# Mutating a helical minibinder against a Rieske domain protein

The target was a Rieske (2Fe-2S) domain protein from Actinomycetes, possibly one domain of a larger chain.

Target sequence: MTASTTTTHAVCPASELPFGEGRTYVVDGQQVALFRHRSGRVSAVQAACPHAGGPLADGQVDEGVVVCPLHLNAFDLRTGESTTGQDPIAVHPCSVGDDGVVSVVL

Starting 75-residue binder: MTAREYRELIARNARERAEMFERRGNRRLSENMRAILAFAEEGINEETAERFAREVPRTVARVMRIRLDQVRRLQ

Here is the predicted structure of the unmutated complex.
């Protein structure tokens, strides 16, 4: 078993996230976009679009895809893969605890 | 990126995103993308085509609910 190089960070209450919108948080010095889906699931990904640095938290989003607002590039929120030929985005494991707090693993 | 190049990119991407959101059953987001597409593909005479192309960033900013200077700075 290798030593863990990742840490779980409590970020915010899930209630702080409006459904269908994203917000950017600084977690351990790193910018992360969080999205709260109507299913109750939360997604955590890198904050900047790899194309031109567009703010992914300001994108249009559904349960599984975010569309960057600057050039409309789309990324899968589970795999990070682009459907428009861009480099993939980092996807971070995250969960909502019984206390309603969103945690992200970096 | 020129206004013409941005318009062409946005038209292509908005069409694909509209079709994607339609297949996923998200009517509101599909309609947002189609609003951008309709403006980017406005069938207009030669006299007004360049004027409409220069205004595509305003439509993107409005539909995506971001500031216009964010769109124009990164073109």
């Amino acid at each position: 078993m290798t030593a863990s190089t990742t840490t779980t960070h409590a970020v915010c209450p899930a209630s702080e996230l409006p459904f269908g919108e994203g917000r950017t948080y600084v977690v351990d010095g790193q910018q992360v976009a969080l999205f709260r889906h109507r299913s109750g699931r939360v997604s955590a990904v890198q904050a900047a679009c790899p194309h031109a640095g567009g703010p992914l938290a300001d994108g249009q989003v559904d349960e599984g895809v975010v569309v960057c607002p600057l050039h409309l590039n789309a990324f899968d929120l589970r795999t990070g893969e682009s459907t428009t030929g861009q480099d993939p985005i980092a996807v971070h494991p995250c969960s909502v605890g019984d206390d309603g707090v969103v945690s992200v693993v970096l | 990126m020129t206004a013409r190049e941005y318009r062409e990119l946005i038209a292509r991407n908005a069409r694909e995103r509209a079709e994607m959101f339609e297949r996923r059953g998200n009517r509101r987001l599909s309609e947002n993308m189609r609003a951008i597409l309709a403006f980017a593909e406005e069938g207009i005479n030669e006299e007004t085509a360049e004027r409409f192309a220069r205004e595509v960033p305003r439509t993107v900013a409005r539909v995506m609910r971001i500031r216009l200077d964010q769109v124009r700075r990164l073109q």

The site on the target combined a largely nonpolar patch (Val65, Val67, Pro69, Leu70, His71, Leu72) with a polar stretch (Asp58, Gln60, Asp62). The binder met it with helices 1, 2 and 4.

All structures and binding effects described here were computed, and none was measured. Each mutant was built from and compared with the template, the best design at that point. Residues belong to the binder unless assigned to the target.

## Leu9 to Phe, Arg17 to Tyr

In helix 1, Leu9 grazed target His71, while Arg17 lay against target Val67 and Leu72 and hydrogen-bonded to the latter's backbone. The pair was predicted to be severely damaging. No reliable complex emerged, possibly because a rigid ring could not reproduce arginine's flexible reach.

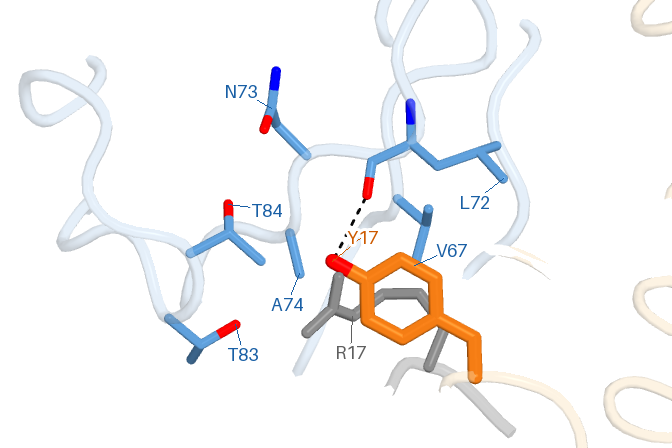
Arg17 to Tyr near target Val67 and Leu72, with the old side chain gray, the new one orange and target residues blue. The close-ups each come from a single predicted structure, whose polar contacts are dashed; some don't hold up in repeat predictions, and the text doesn't count them.

## Ile10 to Val, Asn13 to Tyr, Phe21 to Tyr

Along helix 1, Ile10 touched target His71 and Leu72, Asn13 hydrogen-bonded to the target His71 backbone, and Phe21 covered target Asp62 and Val67. By the model, this mutant was far less likely to bind. Its placement was uncertain. Tyrosine may have been too bulky for asparagine's close approach, though any of the three could have contributed.

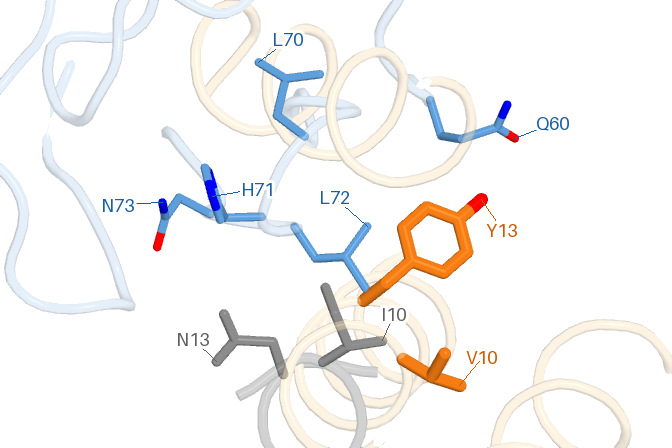
Asn13 to Tyr and Ile10 to Val, overlaid on the template's pose near target His71 and Leu72.

## Ala14 to Leu, Phe21 to Ile, Ile36 to Leu

Ala14 in helix 1 brushed target Leu72, Ile36 in helix 2 rested on it, and Phe21 met target Asp62 and Val67. The prediction was strongly deleterious, with no dependable binding geometry. All three positions stayed hydrophobic, which suggested that shape mattered too.

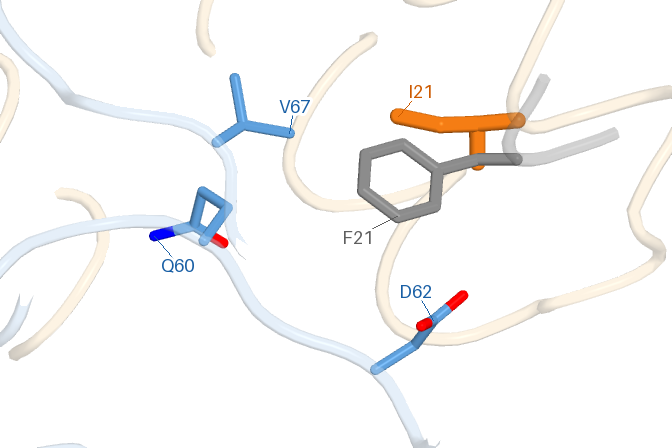
Phe21 to Ile beside target Gln60, Asp62 and Val67.

## Leu9 to Phe, Ala14 to Val, Met20 to Tyr

Leu9 and Ala14 skimmed target His71 and Leu72, respectively, and Met20, also in helix 1, touched target Val65. These mutations were predicted to be highly damaging. Phe9, Val14 and Tyr20 settled against target His71, Leu72 and Thr83, respectively. Arg67 replaced Tyr6 in bonding to the target Leu70 backbone, and Tyr6 and Ile10 lost target His71. The added bulk probably displaced the start of helix 1.

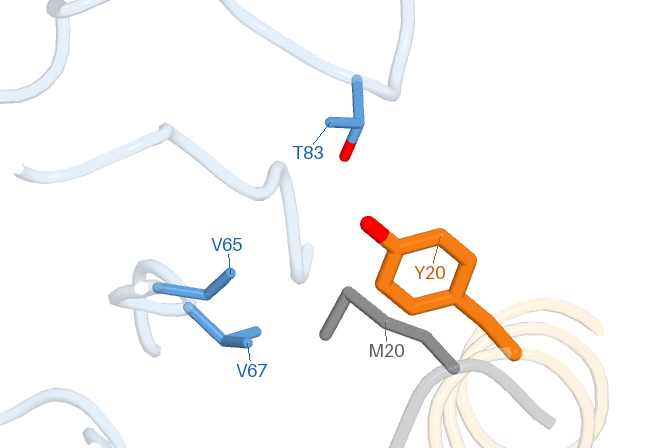
Met20 to Tyr near target Val65, Val67 and Thr83.

## Arg24 to Gln, Asn32 to Leu, Leu74 to Val

Arg24 in helix 1 formed a salt bridge with target Asp62, Asn32 in helix 2 hydrogen-bonded to target Gln60, and Leu74 in helix 4 had no lasting contact. Binding became less likely, by the model. Both polar links vanished, although Leu32 still touched target Gln60, and Tyr6 and Ile10 slipped off target His71. New contacts from Arg17 and Met20 apparently could not compensate.

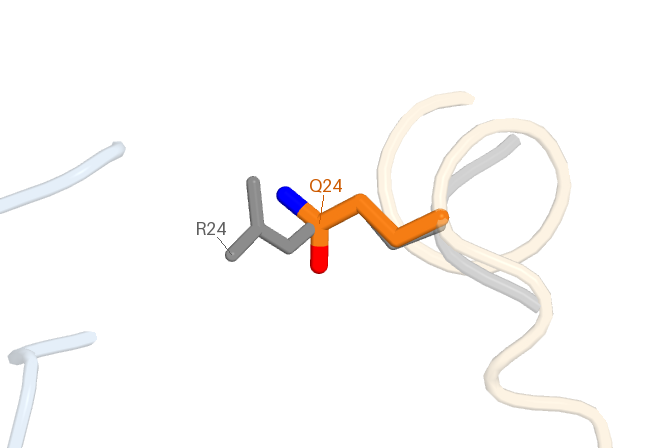
Arg24 to Gln, with the template overlaid on the mutant's pose.

## Leu9 to Glu, Leu29 to Val

Leu9 lay at the fringe of target His71, and Leu29 in helix 2 pressed against target Gln60, Val61 and Asp62. The pair was predicted to be beneficial and entered the template. Glu9 stayed peripheral, while Val29 only grazed target Gln60 and Val61. Glutamate may have suited an exposed position, or valine may have eased crowding.

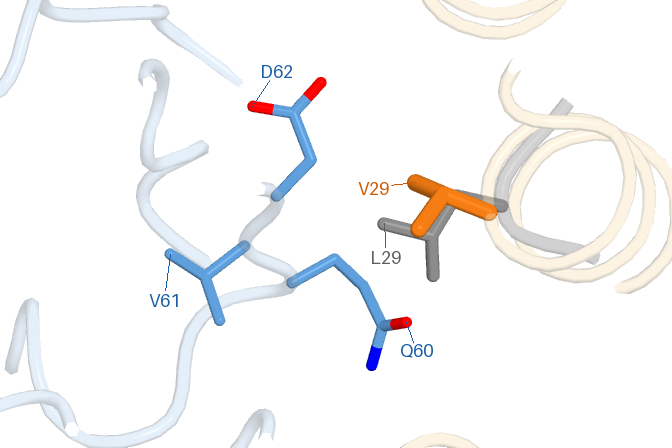
Leu29 to Val beside target Gln60, Val61 and Asp62.

## Arg17 to Tyr, Met33 to Thr

Arg17 still held the target Leu72 backbone, and Met33 in helix 2 spanned target Gln60 and Val67. The model made this mutant much less likely to bind and could not place it reliably. Suspicion again fell on Tyr17, although the shorter threonine could also have left a gap.

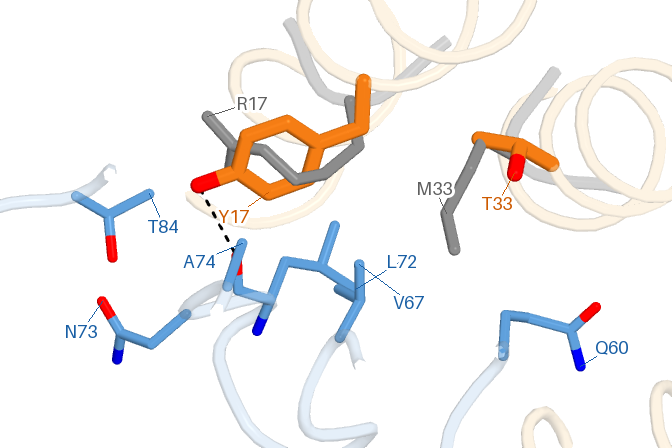
Arg17 to Tyr and Met33 to Thr around target Gln60, Val67 and Leu72.

## Gln70 to Arg

Gln70 in helix 4 made glancing contact with target Leu70. Arginine was predicted to be deleterious. It touched the same residue just as lightly, so the contacts offered no explanation.

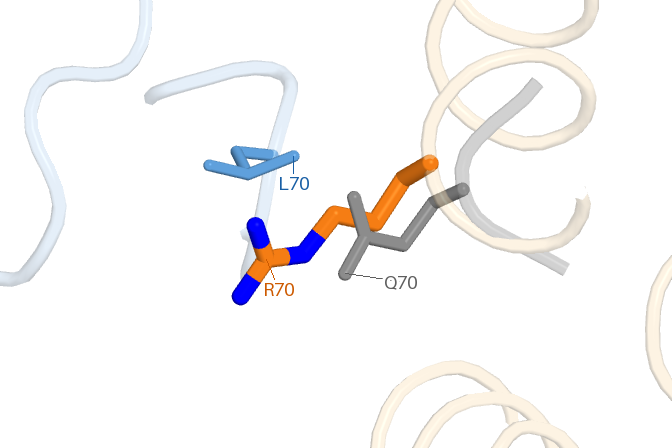
Gln70 to Arg beside target Leu70.

## Met1 to Gln, Arg4 to Glu, Val71 to Ala

Met1 at the N-terminus, Arg4 in helix 1 and Val71 in helix 4 all lacked stable target contacts. Their replacement was predicted to be neutral, and the template was kept. Only Gln1 reached the target, faintly at its His71, consistent with these positions being peripheral.

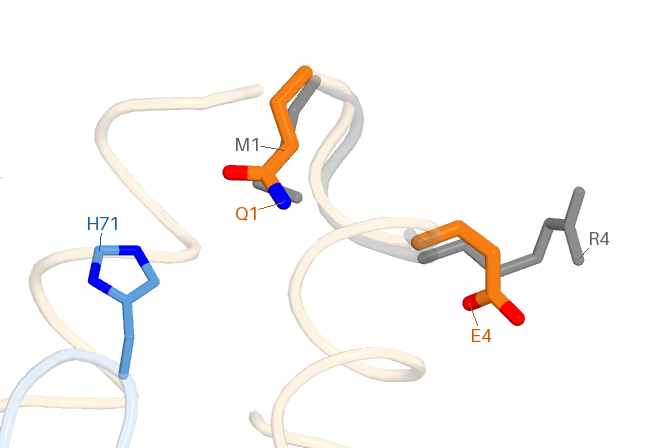
Met1 to Gln and Arg4 to Glu, with target His71.

## Met20 to Leu, Ile36 to Tyr

Met20 lightly touched target Val65, Ala74 and Thr83, and Ile36 now only skimmed target Leu72. The mutations were predicted to be tolerated, without gain, and were not retained. Tyr36 leaned on target Gln60 and Leu72, but Leu20 had no steady partner and Ile66 lost target Pro69. Gains and losses may have cancelled.

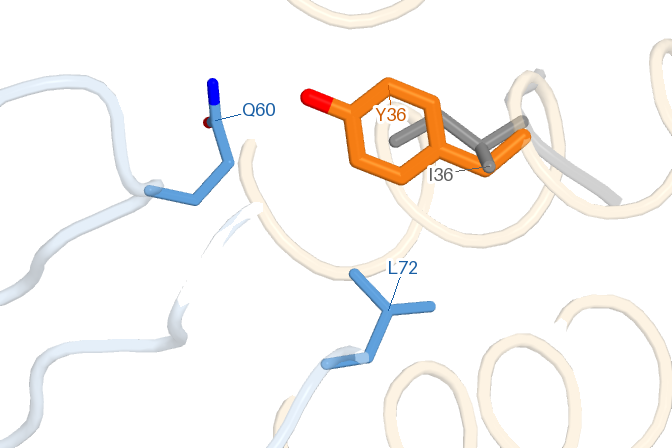
Ile36 to Tyr beside target Gln60 and Leu72.

## Arg17 to His, Phe21 to Trp

Arg17 lay across target Val67 and Leu72, and Phe21 covered target Asp62, Val65 and Val67. A severely damaging effect was predicted, and no credible complex formed. Histidine was perhaps too short for the backbone hydrogen bond, or tryptophan too large for the patch.

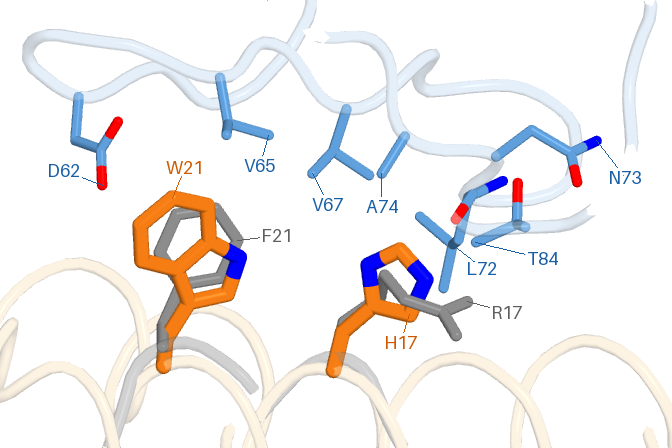
Arg17 to His and Phe21 to Trp, overlaid on the template's pose near target Asp62, Val67 and Leu72.

## Arg24 to Leu, Glu41 to Leu

Arg24 paired with target Asp62 and touched target Val65, whereas Glu41 in helix 2 sat outside the interface. This mutant was far less likely to bind, by the model. Neither leucine engaged the target, although Arg28 gained a hydrogen bond to the target Val61 backbone. As with Gln24, the missing salt bridge was the likely cause.

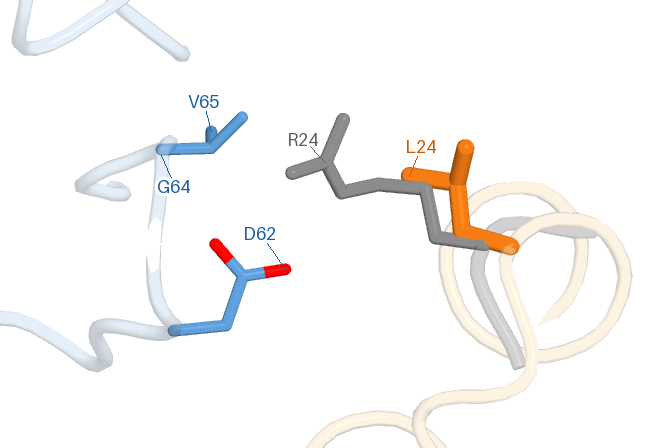
Arg24 to Leu near target Asp62, Gly64 and Val65.

## Phe21 to Leu, Ile36 to Phe

Phe21 lay over target Asp62, Val65 and Val67, while Ile36 made slight contact with target Leu72. The pair was predicted to be highly deleterious, and the binder's position was left unresolved. Leucine may have covered the target's valines less well than the flat ring, or Phe36 may have crowded the interface.

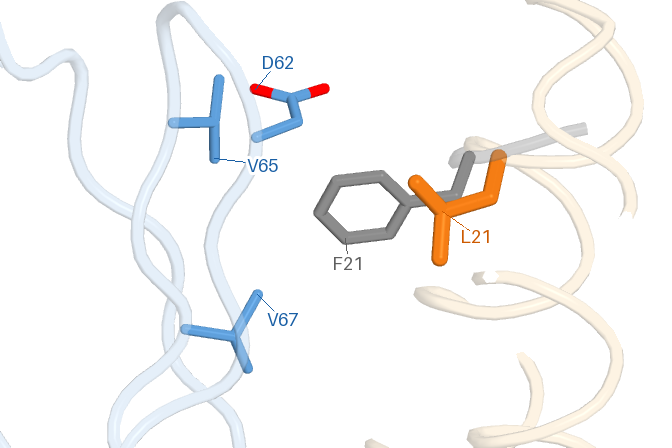
Phe21 to Leu, overlaid on the template's pose near target Asp62, Val65 and Val67.

## Asn26 to Ser, Leu37 to Tyr, Glu41 to Arg

Asn26, in the loop after helix 1, only just reached target Asp62, and Leu37 and Glu41 in helix 2 had no stable target partners. The combination was predicted to be advantageous and became the template. Ser26 nestled against target Asp62 and hydrogen-bonded to it, Arg28 bonded to the target Val61 backbone, and Met33 lost target Val67. The small hydroxyl side chain plausibly suited the carboxylate, but indirect help from Tyr37 or Arg41, both outside the interface, remained possible.

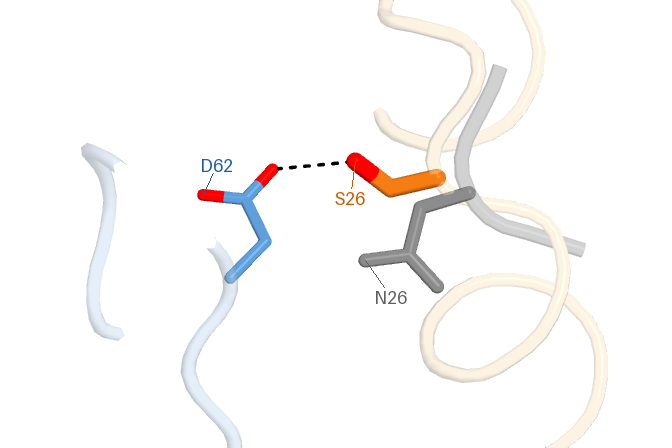
Asn26 to Ser beside target Asp62.

## Ala49 to Tyr

Ala49 in helix 3 made no persistent target contact. The prediction was neutral, and alanine stayed. Tyrosine did not engage the target either, which probably explained the result.

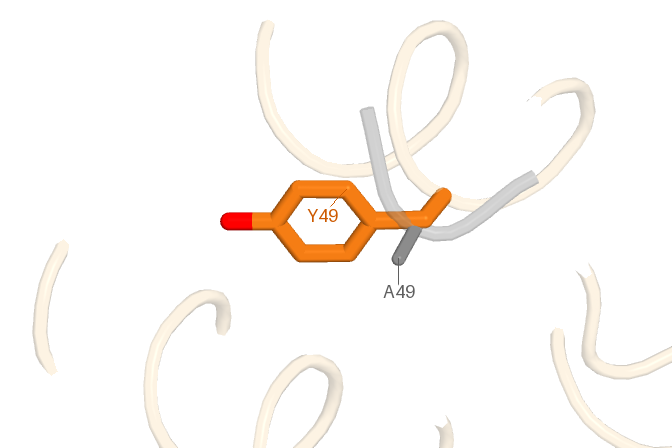
Ala49 to Tyr, with no target residue close enough to show.

## Met20 to Gln, Val29 to Leu

Met20 now rested on target Ala74, and Val29 on target Asp62. Together the mutations were predicted to be strongly deleterious. Gln20 merely brushed target Thr83, and Leu29 touched target Val61 and Asp62. Despite some new contacts elsewhere, Arg17, Phe21 and Arg24 lost their packing against target Val67, Asp62 and Val65, respectively. Polarity at position 20 or restored bulk at 29 may have unseated helix 1.

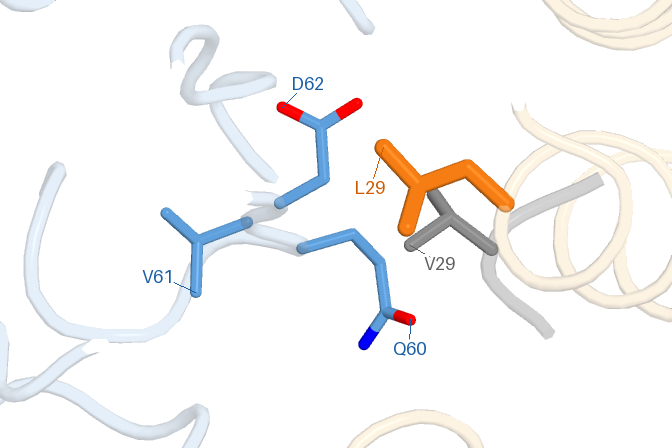
Val29 to Leu beside target Gln60, Val61 and Asp62.

## Ile10 to Thr

Ile10 in helix 1 sat against target His71. By the model, this mutant was more likely to bind, and it became the template. Thr10 kept the contact, Tyr6 gained packing against target Leu70, and Met33 reached target Leu72, while Arg28 lost its backbone bond. The smaller, more polar side chain may have let the helices settle more comfortably beside the histidine.

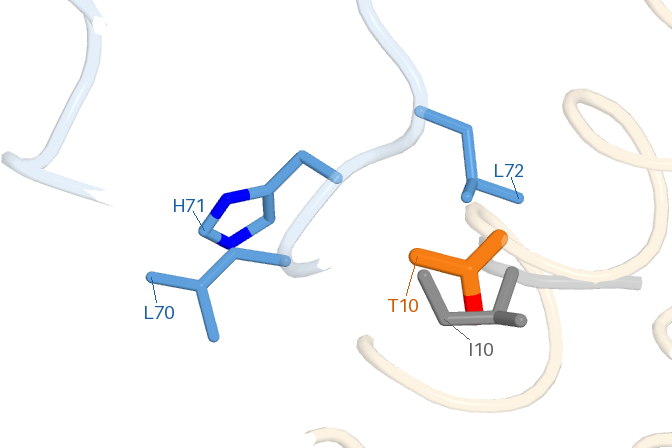
Ile10 to Thr near target Leu70, His71 and Leu72.

## The final design and the target's preferences

The best design carried Leu9 to Glu, Ile10 to Thr, Asn26 to Ser, Leu29 to Val, Leu37 to Tyr and Glu41 to Arg. By the model, it was far more likely to bind than the starting design, and its interface was confidently predicted.

Final sequence: MTAREYREETARNARERAEMFERRGSRRVSENMRAIYAFAREGINEETAERFAREVPRTVARVMRIRLDQVRRLQ

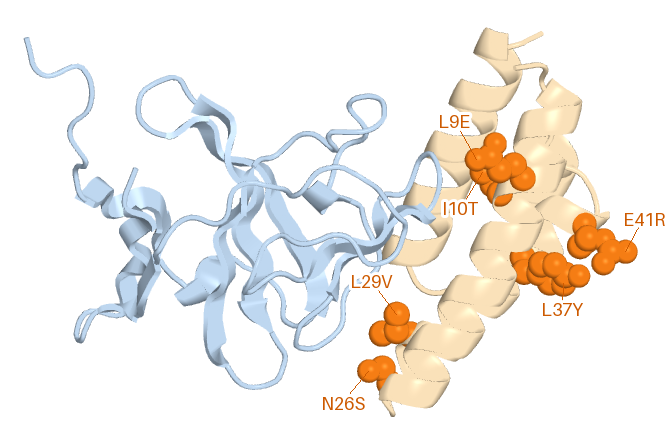
The final complex, with the target pale blue, the binder pale orange and mutated side chains as orange spheres.

The predictions favored a helix 1 that hydrogen-bonded to the backbone of target Leu70, His71 and Leu72 through Tyr6, Asn13 and Arg17, with Phe21 covering the target's valines. They also favored polar partners for the polar stretch: Arg24 and Ser26 for target Asp62, and Asn32 for target Gln60. Compact side chains suited position 10 and probably 29. Met20 and Met33 supplied flexible packing, while helix 4 placed Ile66 on target Pro69 and paired Arg58 with target Glu21.

The predictions disfavored arginine at 70, as well as mutants that replaced Arg17 or Phe21, removed the charge at 24, or added bulk along the contact face of helix 1. Except for position 70, those warnings came from combined mutations, so individual blame remained an inference.